Researcher: The target is a cytotoxin from an unclassified Chloroflexota bacterium, possibly just one domain of it: MKTVRVLVQPREAEVVRRLAPDPKKRVRAVLNALQDDPRLGEPLIGDLLGLWKVPVGQYRVVYRSRRRLVEIVSVGPRETIYIDLIRERRARGKG

The starting binder is a nanobody: QVQLVETGGGLVQPGGSLRLSCTASGFDVDLYEMTWYRQAPGKQRELVAVILNLNGRTNYTDSVRGRFTISRDNTKNMVYLQMNSLKPEDTAVYYCNVPELGSWGQGTQVTVSS

Folding the sequences together gives this model.
């Protein structure tokens, strides 16, 4: 049986650790669900093409899905997460 | 502060069982790959078992496959190693480890002897 791996880098793991109990529980549920369904979220477009998002209240889980691997790219507030990612992507020259 | 504390080691007869526990603080055990290693006197430290983050898969070194089981309790932030059908060659100090954070516990001695 093949399972999709969900990679959570230490930086993103620490963000999740520091969340208040209710958002933390919901984000963890999303991370587990992505192991079963990498298409759980919604694809992003434009400058964030190739990324996906899952809304969790005021937070977003942004990820990339390739083959049997889901990489958690960012977890953060909905108000800032996309702007921060666009700035990061443009600074690194990646699409 | 990242900290790992192993407990549950002891003296047991061949064929017996032990459960090792690893209490973690400063990080969530289910968000990281967790491993057990062991080191017998005069030997290199060797990998015993791995549990991947989240509800990830487990894997084992060949010499323990079918006898040892790694698991975790996210509520207690603990990782376990259930060791069954113990053999004298399982005698070692067992360590809990978080490779991504480079963190080790102090180890717990397991001795399998008649």
């Amino acid at each position: 049986m093949k399972t999709v791996r969900v990679l959570v880098q230490p930086r993103e793991a620490e963000v999740v650790r520091r969340l208040a109990p209710d958002p933390k529980k919901r984000v963890r549920a999303v991370l587990n669900a992505l192991q079963d369904d990498p298409r759980l979220g919604e694809p992003l477009i434009g400058d964030l093409l190739g990324l996906w998002k899952v809304p969790v209240g005021q937070y977003r889980v942004v990820y990339r899905s390739r083959r049997r691997l889901v990489e958690i790219v960012s977890v953060g507030p909905r108000e800032t997460i996309y702007i921060d990612l666009i700035r990061e992507r443009r600074a690194r020259g990646k699409g | 502060q990242v900290q790992l504390v192993e407990t549950g080691g002891g003296l047991v007869q061949p064929g017996g069982s032990l459960r090792l526990s690893c209490t973690a603080s400063g990080f969530d055990v289910d968000l990281y790959e967790m491993t057990w290693y062991r080191q017998a006197p005069g030997k290199q430290r060797e990998l015993v078992a791995v549990i991947l983050n989240l509800n990830g898969r487990t894997n084992y070194t060949d010499s323990v496959r079918g006898r040892f089981t790694i698991s975790r309790d996210n509520t207690k932030n603990m990782v376990y190693l259930q060791m069954n059908s113990l053999k004298p060659e399982d005698t070692a100090v067992y360590y809990c480890n978080v490779p991504e954070l480079g963190s080790w516990g102090q180890g717990t001695q397991v001795t399998v002897s008649s």

Where do they meet?

Modeller: The site combines a strand around target R5 to L7, the loop after it, and helical residues from P10 to Q35. It offers exposed backbone, nonpolar patches and the positive side chains R17, K24 and R28. The binder's CDR1 faces the helices, CDR2 reaches the strand, and CDR3 touches P10. Numbering is sequential along each chain, without an antibody scheme. All structures and binding effects here are computed, and none is measured. Each variant is compared with the template, meaning the best design so far.

Researcher: Could Y32K give the binder a tighter hold on the target?

Modeller: No, the predicted hold is far looser. Binder Y32, in CDR1, packs against target P10 and A13, and with lysine no reliable pose emerges. A flexible, charged chain is probably a poor substitute for a broad ring on that nonpolar patch.

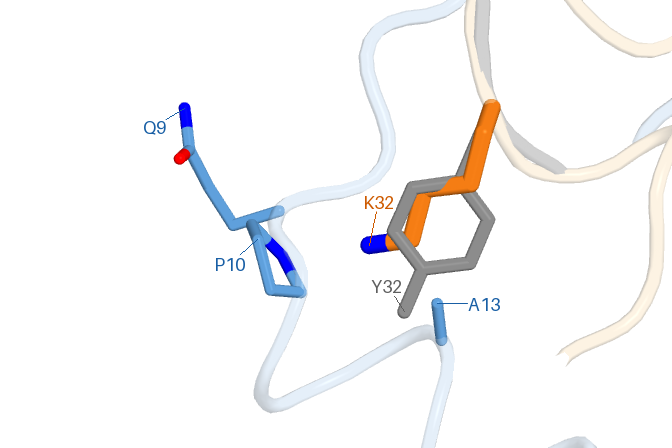
Y32K laid onto the earlier design's pose near target Q9, P10 and A13, with the old side chain gray, the new one orange and target residues blue. Here and below, any dashes link polar atoms that lie close in one sampled model; a bond that most other predictions lack is treated as absent in the text.

Researcher: Does G26E with N53A strengthen binding?

Modeller: No, predicted binding gets much weaker. In the template, binder G26 hydrogen-bonds through its backbone to target R17, and N53 in CDR2 bonds to the backbone of target V6. The variant has no dependable placement. Alanine lacks asparagine's bonding amide, a plausible cause, but either edit could be responsible.

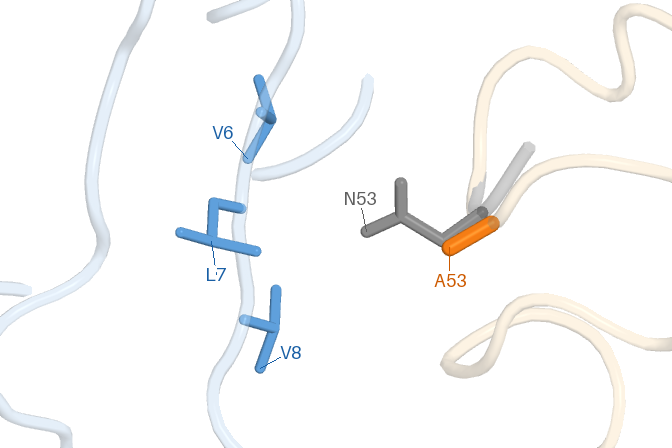
N53A beside target V6, L7 and V8.

Researcher: Is the version with N53L and L54H a better binder than the template?

Modeller: No, it is predicted to be far poorer, and its position on the target is uncertain. Leucine cannot reproduce binder N53's hydrogen bond. Histidine also brings polarity where binder L54 nestles among target V6, L31, N32 and Q35. Both could hurt, and their effects cannot be separated.

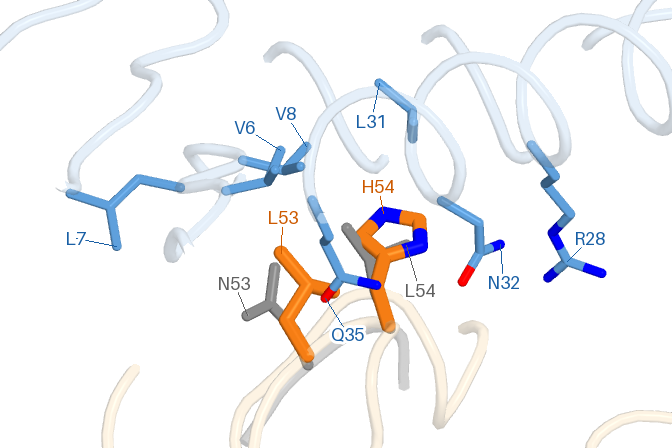
N53L and L54H laid onto the earlier design's pose near target V6, L31, N32 and Q35.

Researcher: Relative to the template, is the variant with D30F and Y32V tighter or looser?

Modeller: Much looser, by prediction, with no trustworthy pose. Binder D30 forms a salt bridge with target R28, which phenylalanine cannot do. Valine is nonpolar, but may be too short to cover target P10 and A13 as tyrosine does.

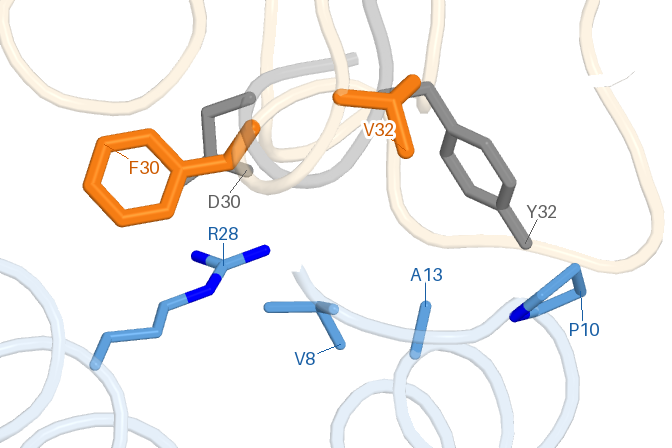
D30F and Y32V with target P10, A13 and R28.

Researcher: Could E100Q tighten the hold?

Modeller: Yes, the modelled hold is tighter. Binder E100, in CDR3, only grazes target V8 and P10, whereas Q100 hydrogen-bonds to the V8 backbone. Glutamine keeps the length, drops the charge and adds a hydrogen-bond donor, which likely suits exposed backbone better. This variant becomes the template.

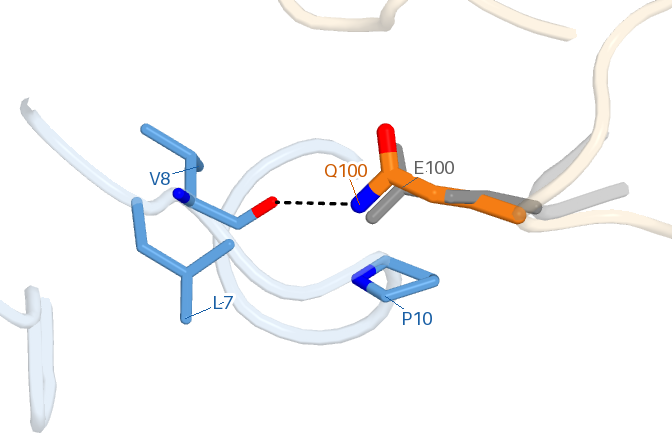
E100Q beside target L7, V8 and P10.

Researcher: Does Y32M with L54H strengthen the binder's grip?

Modeller: No, computed binding is much weaker. Binder Y32 rests on target P10 and A13, and L54 on target V6, L31 and Q35, but the variant finds no convincing pose. Losing a flat ring at one patch and adding polarity at the other may both contribute.

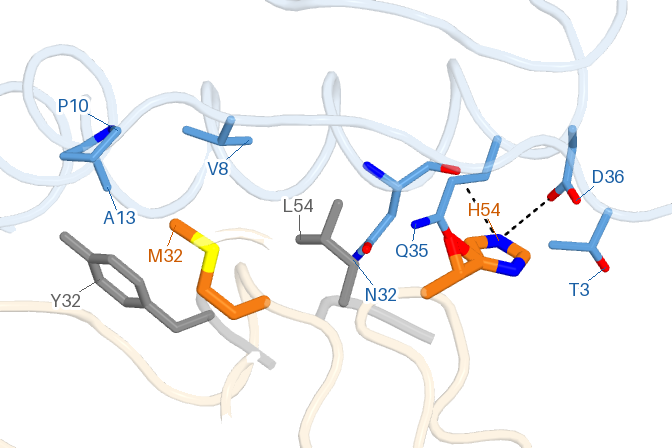
Y32M and L54H near target P10, A13, N32 and Q35.

Researcher: Is the L31Y version a better binder?

Modeller: No, it is expected to be far poorer. Binder L31, in CDR1, sits against target A13 and V16, and this edit alone leaves the pose unresolved. The likely reading is that leucine fits a space too tight for tyrosine's ring and hydroxyl.

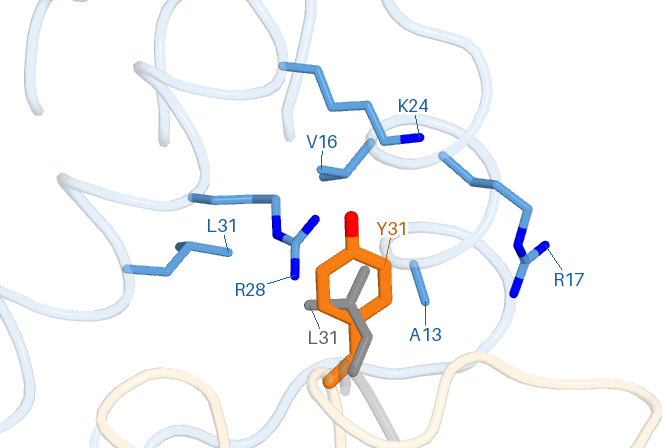
L31Y among target A13, V16, R17, K24, R28 and L31.

Researcher: Against the template, is G26D with D30E tighter or looser?

Modeller: Tighter, in the prediction. Binder position 26 gives up its backbone bond to target R17 and just brushes E14 and R17, while E30 keeps the salt bridge to target R28. Glutamate's longer reach may improve the geometry, or extra negative charge may suit this positive region. Neither edit can take sole credit, and both enter the template.

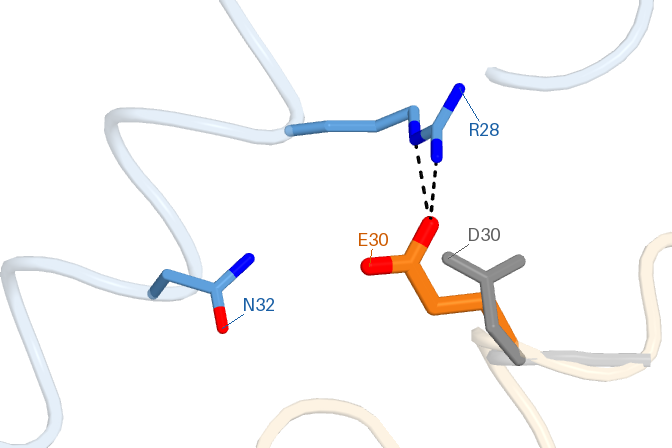
D30E with target R28 and N32.

Researcher: Could R57K with Q100G give a tighter hold?

Modeller: No, the computed hold is looser. Binder R57, in CDR2, packs against and hydrogen-bonds to target T3, while lysine makes no lasting contact. G100 loses the bond to target V8's backbone and only skims P10. Binder N55 also loses a hydrogen bond to target Q35. Together these losses plausibly explain the decline.

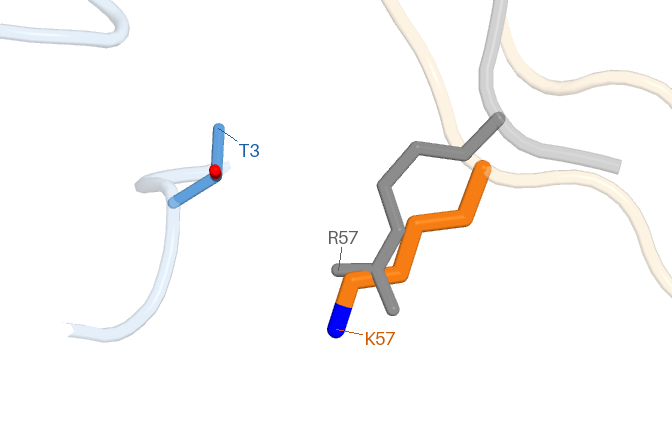
R57K beside target T3.

Researcher: Does Y32F with L54F strengthen binding?

Modeller: No, predicted binding weakens. Binder F32 keeps target A13 but loses P10. Binder F54 still meets target V6, L31 and N32, trading Q35 for V8. Elsewhere, binder E33 gains a salt bridge to target R5, and N53 a backbone hydrogen bond to target Q35. Those gains apparently fail to offset the altered packing.

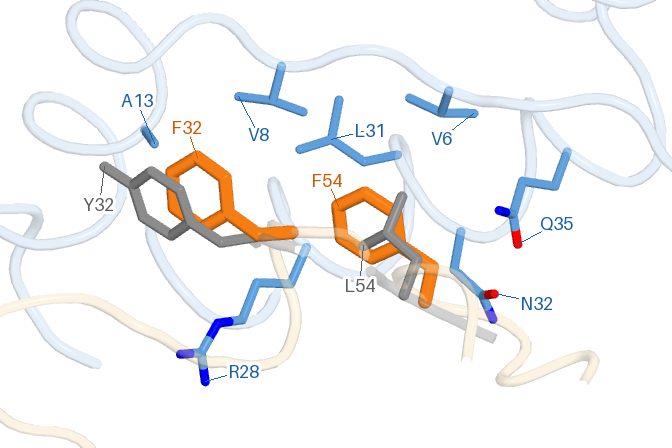
Y32F and L54F with target V6, V8, A13, L31, N32 and Q35.

Researcher: Is the version with F27M and L52R better than the template?

Modeller: Yes, it is predicted to be the better binder, though the contacts do not explain why. Binder M27, in CDR1, has only marginal contact with target R17, as phenylalanine does. L52, in CDR2, makes no consistent contact, and arginine there approaches target R5, a pairing that should repel. Binder R57 also stops packing on target T3. Both edits join the template.

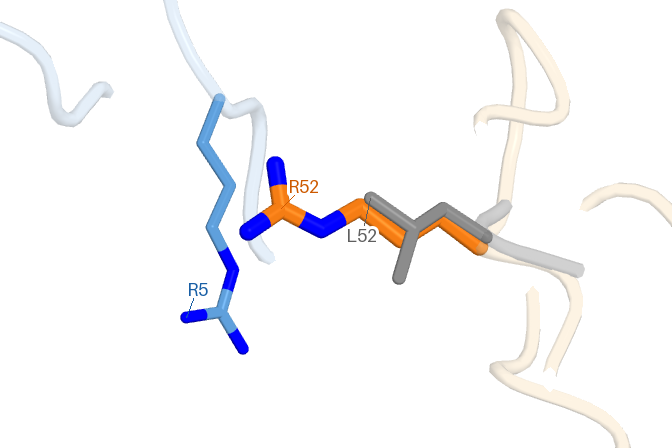
L52R near target R5.

Researcher: Relative to that template, is E30R tighter or looser?

Modeller: Far looser, as modelled. In this template, binder E30 pairs with target R28 and also hydrogen-bonds to target N32. With arginine, no credible pose remains. Reversing the charge probably turns attraction to R28 into repulsion, and here no second edit clouds the result.

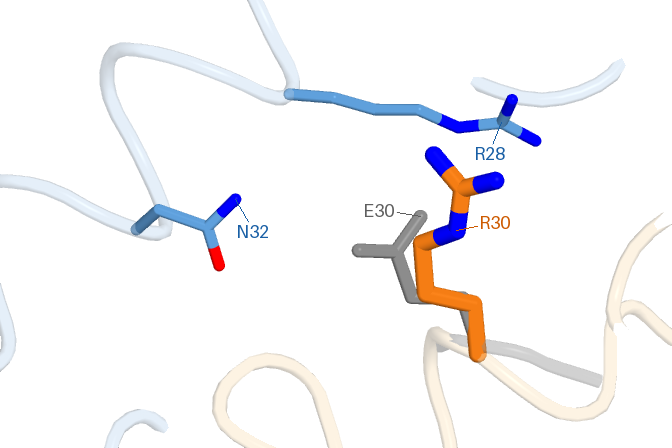
E30R with target R28 and N32.

Researcher: Could D26Y with L54F give the binder a tighter hold?

Modeller: No, the expected hold is much looser. Binder Y26 stays at the fringe of target E14 and R17, like aspartate, and F54 again swaps target Q35 for V8. These modest shifts do not account for so large a drop. Lost negative charge or an oversized ring at 54 might matter.

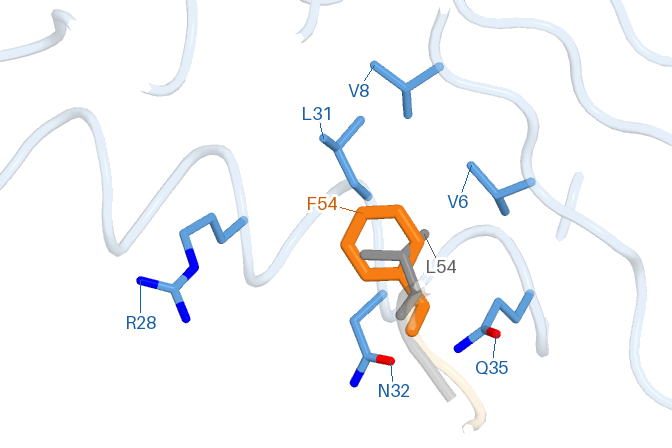
L54F among target V6, V8, L31, N32 and Q35.

Researcher: Does Y32I with R52Q strengthen binding?

Modeller: No, modelled binding is far weaker. Binder I32 touches target Q9, P10 and A13, and Q52 lies against target R5 without the charge conflict. Binder V2, M27 and D26 gain contacts with target E14, A13 and R18, respectively. However, binder L54 loses target N32, and N55 loses its packing and hydrogen bond with target Q35. The binder may be shifting at the expense of its CDR2 grip.

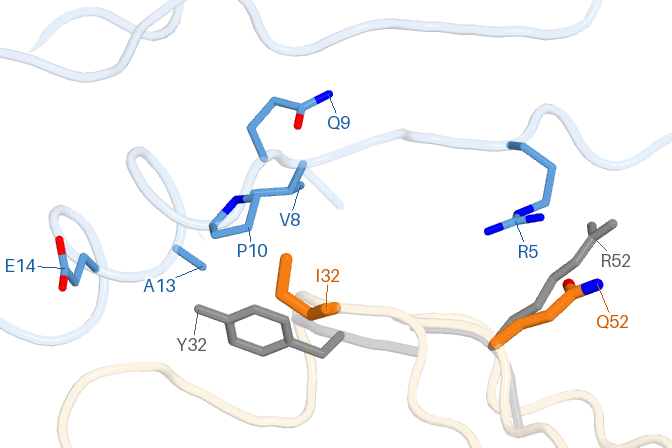
Y32I and R52Q with target R5, Q9, P10 and A13.

Researcher: Is the version with E30Y and Y32E a better binder?

Modeller: No, it is computed to be much poorer. Binder Y30 leans on target R28 but forfeits the salt bridge and the bond to N32, while binder E32 abandons target P10 and A13. Binder D28 pairs with target R28, giving up K24 and R17, and L54 loses target N32. The acid and the ring each seem better suited to their template positions.

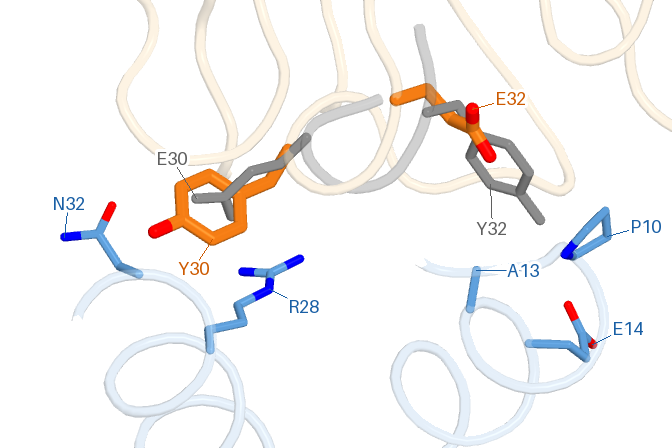
E30Y and Y32E with target P10, A13, R28 and N32.

Researcher: Compared with the template, is Y32S with R52K tighter or looser?

Modeller: Much looser, by prediction. Binder S32 makes no stable target contact, K52 keeps a positive charge near target R5, and N55 loses a hydrogen bond to target Q35. Serine is probably too small to cover target P10 and A13, although lysine may share the blame.

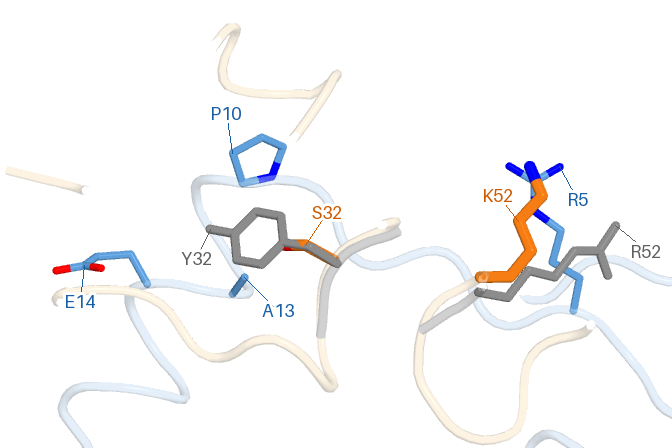
Y32S and R52K near target R5, P10, A13 and E14.

Researcher: Which design is best overall?

Modeller: The one carrying G26D, F27M, D30E, L52R and E100Q. It is predicted to bind far better than the starting nanobody, and its modelled interface is confident.

Its sequence is: QVQLVETGGGLVQPGGSLRLSCTASDMDVELYEMTWYRQAPGKQRELVAVIRNLNGRTNYTDSVRGRFTISRDNTKNMVYLQMNSLKPEDTAVYYCNVPQLGSWGQGTQVTVSS

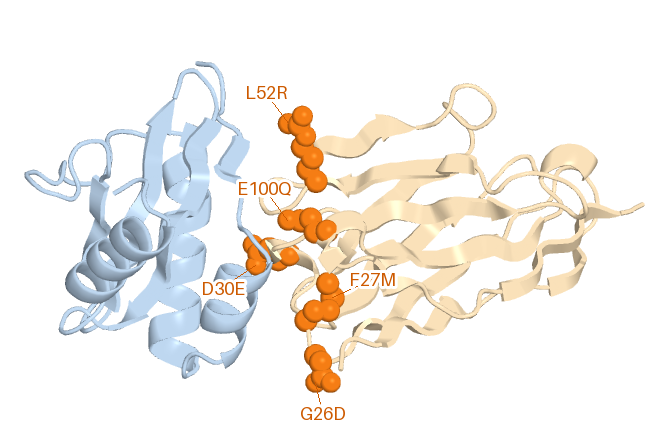
The whole final complex, with the target pale blue, the binder pale orange and side chains that differ from the start as orange spheres.

Researcher: What does this target want from a binder?

Modeller: The predictions favor closely fitted packing flanked by polar contacts. In CDR1, that means leucine at 31 against target A13 and V16, and tyrosine at 32 over P10 and A13. Every variant replacing that tyrosine fares worse, though only lysine is tried alone. Acidic side chains suit the positive patch, with binder D28 meeting target K24 and binder E30 meeting R28.

In CDR2, they favor leucine at 54 against target V6, L31, N32 and Q35, with binder N53 bonding to the V6 backbone and N55 to Q35. Evidence for 53 and 54 comes from paired edits, and N55 is never edited. In CDR3, glutamine at 100 bonds to target V8's backbone, beside binder L101 on P10. Binder D26, M27 and R52 come with predicted gains, but their individual roles remain unclear.

The clearest things to avoid are a positive charge at binder 30 or 32, a bulky ring at 31, and a return to glutamate at 100. More tentatively, the predictions favor keeping the amide at 53 and avoiding rings at 54.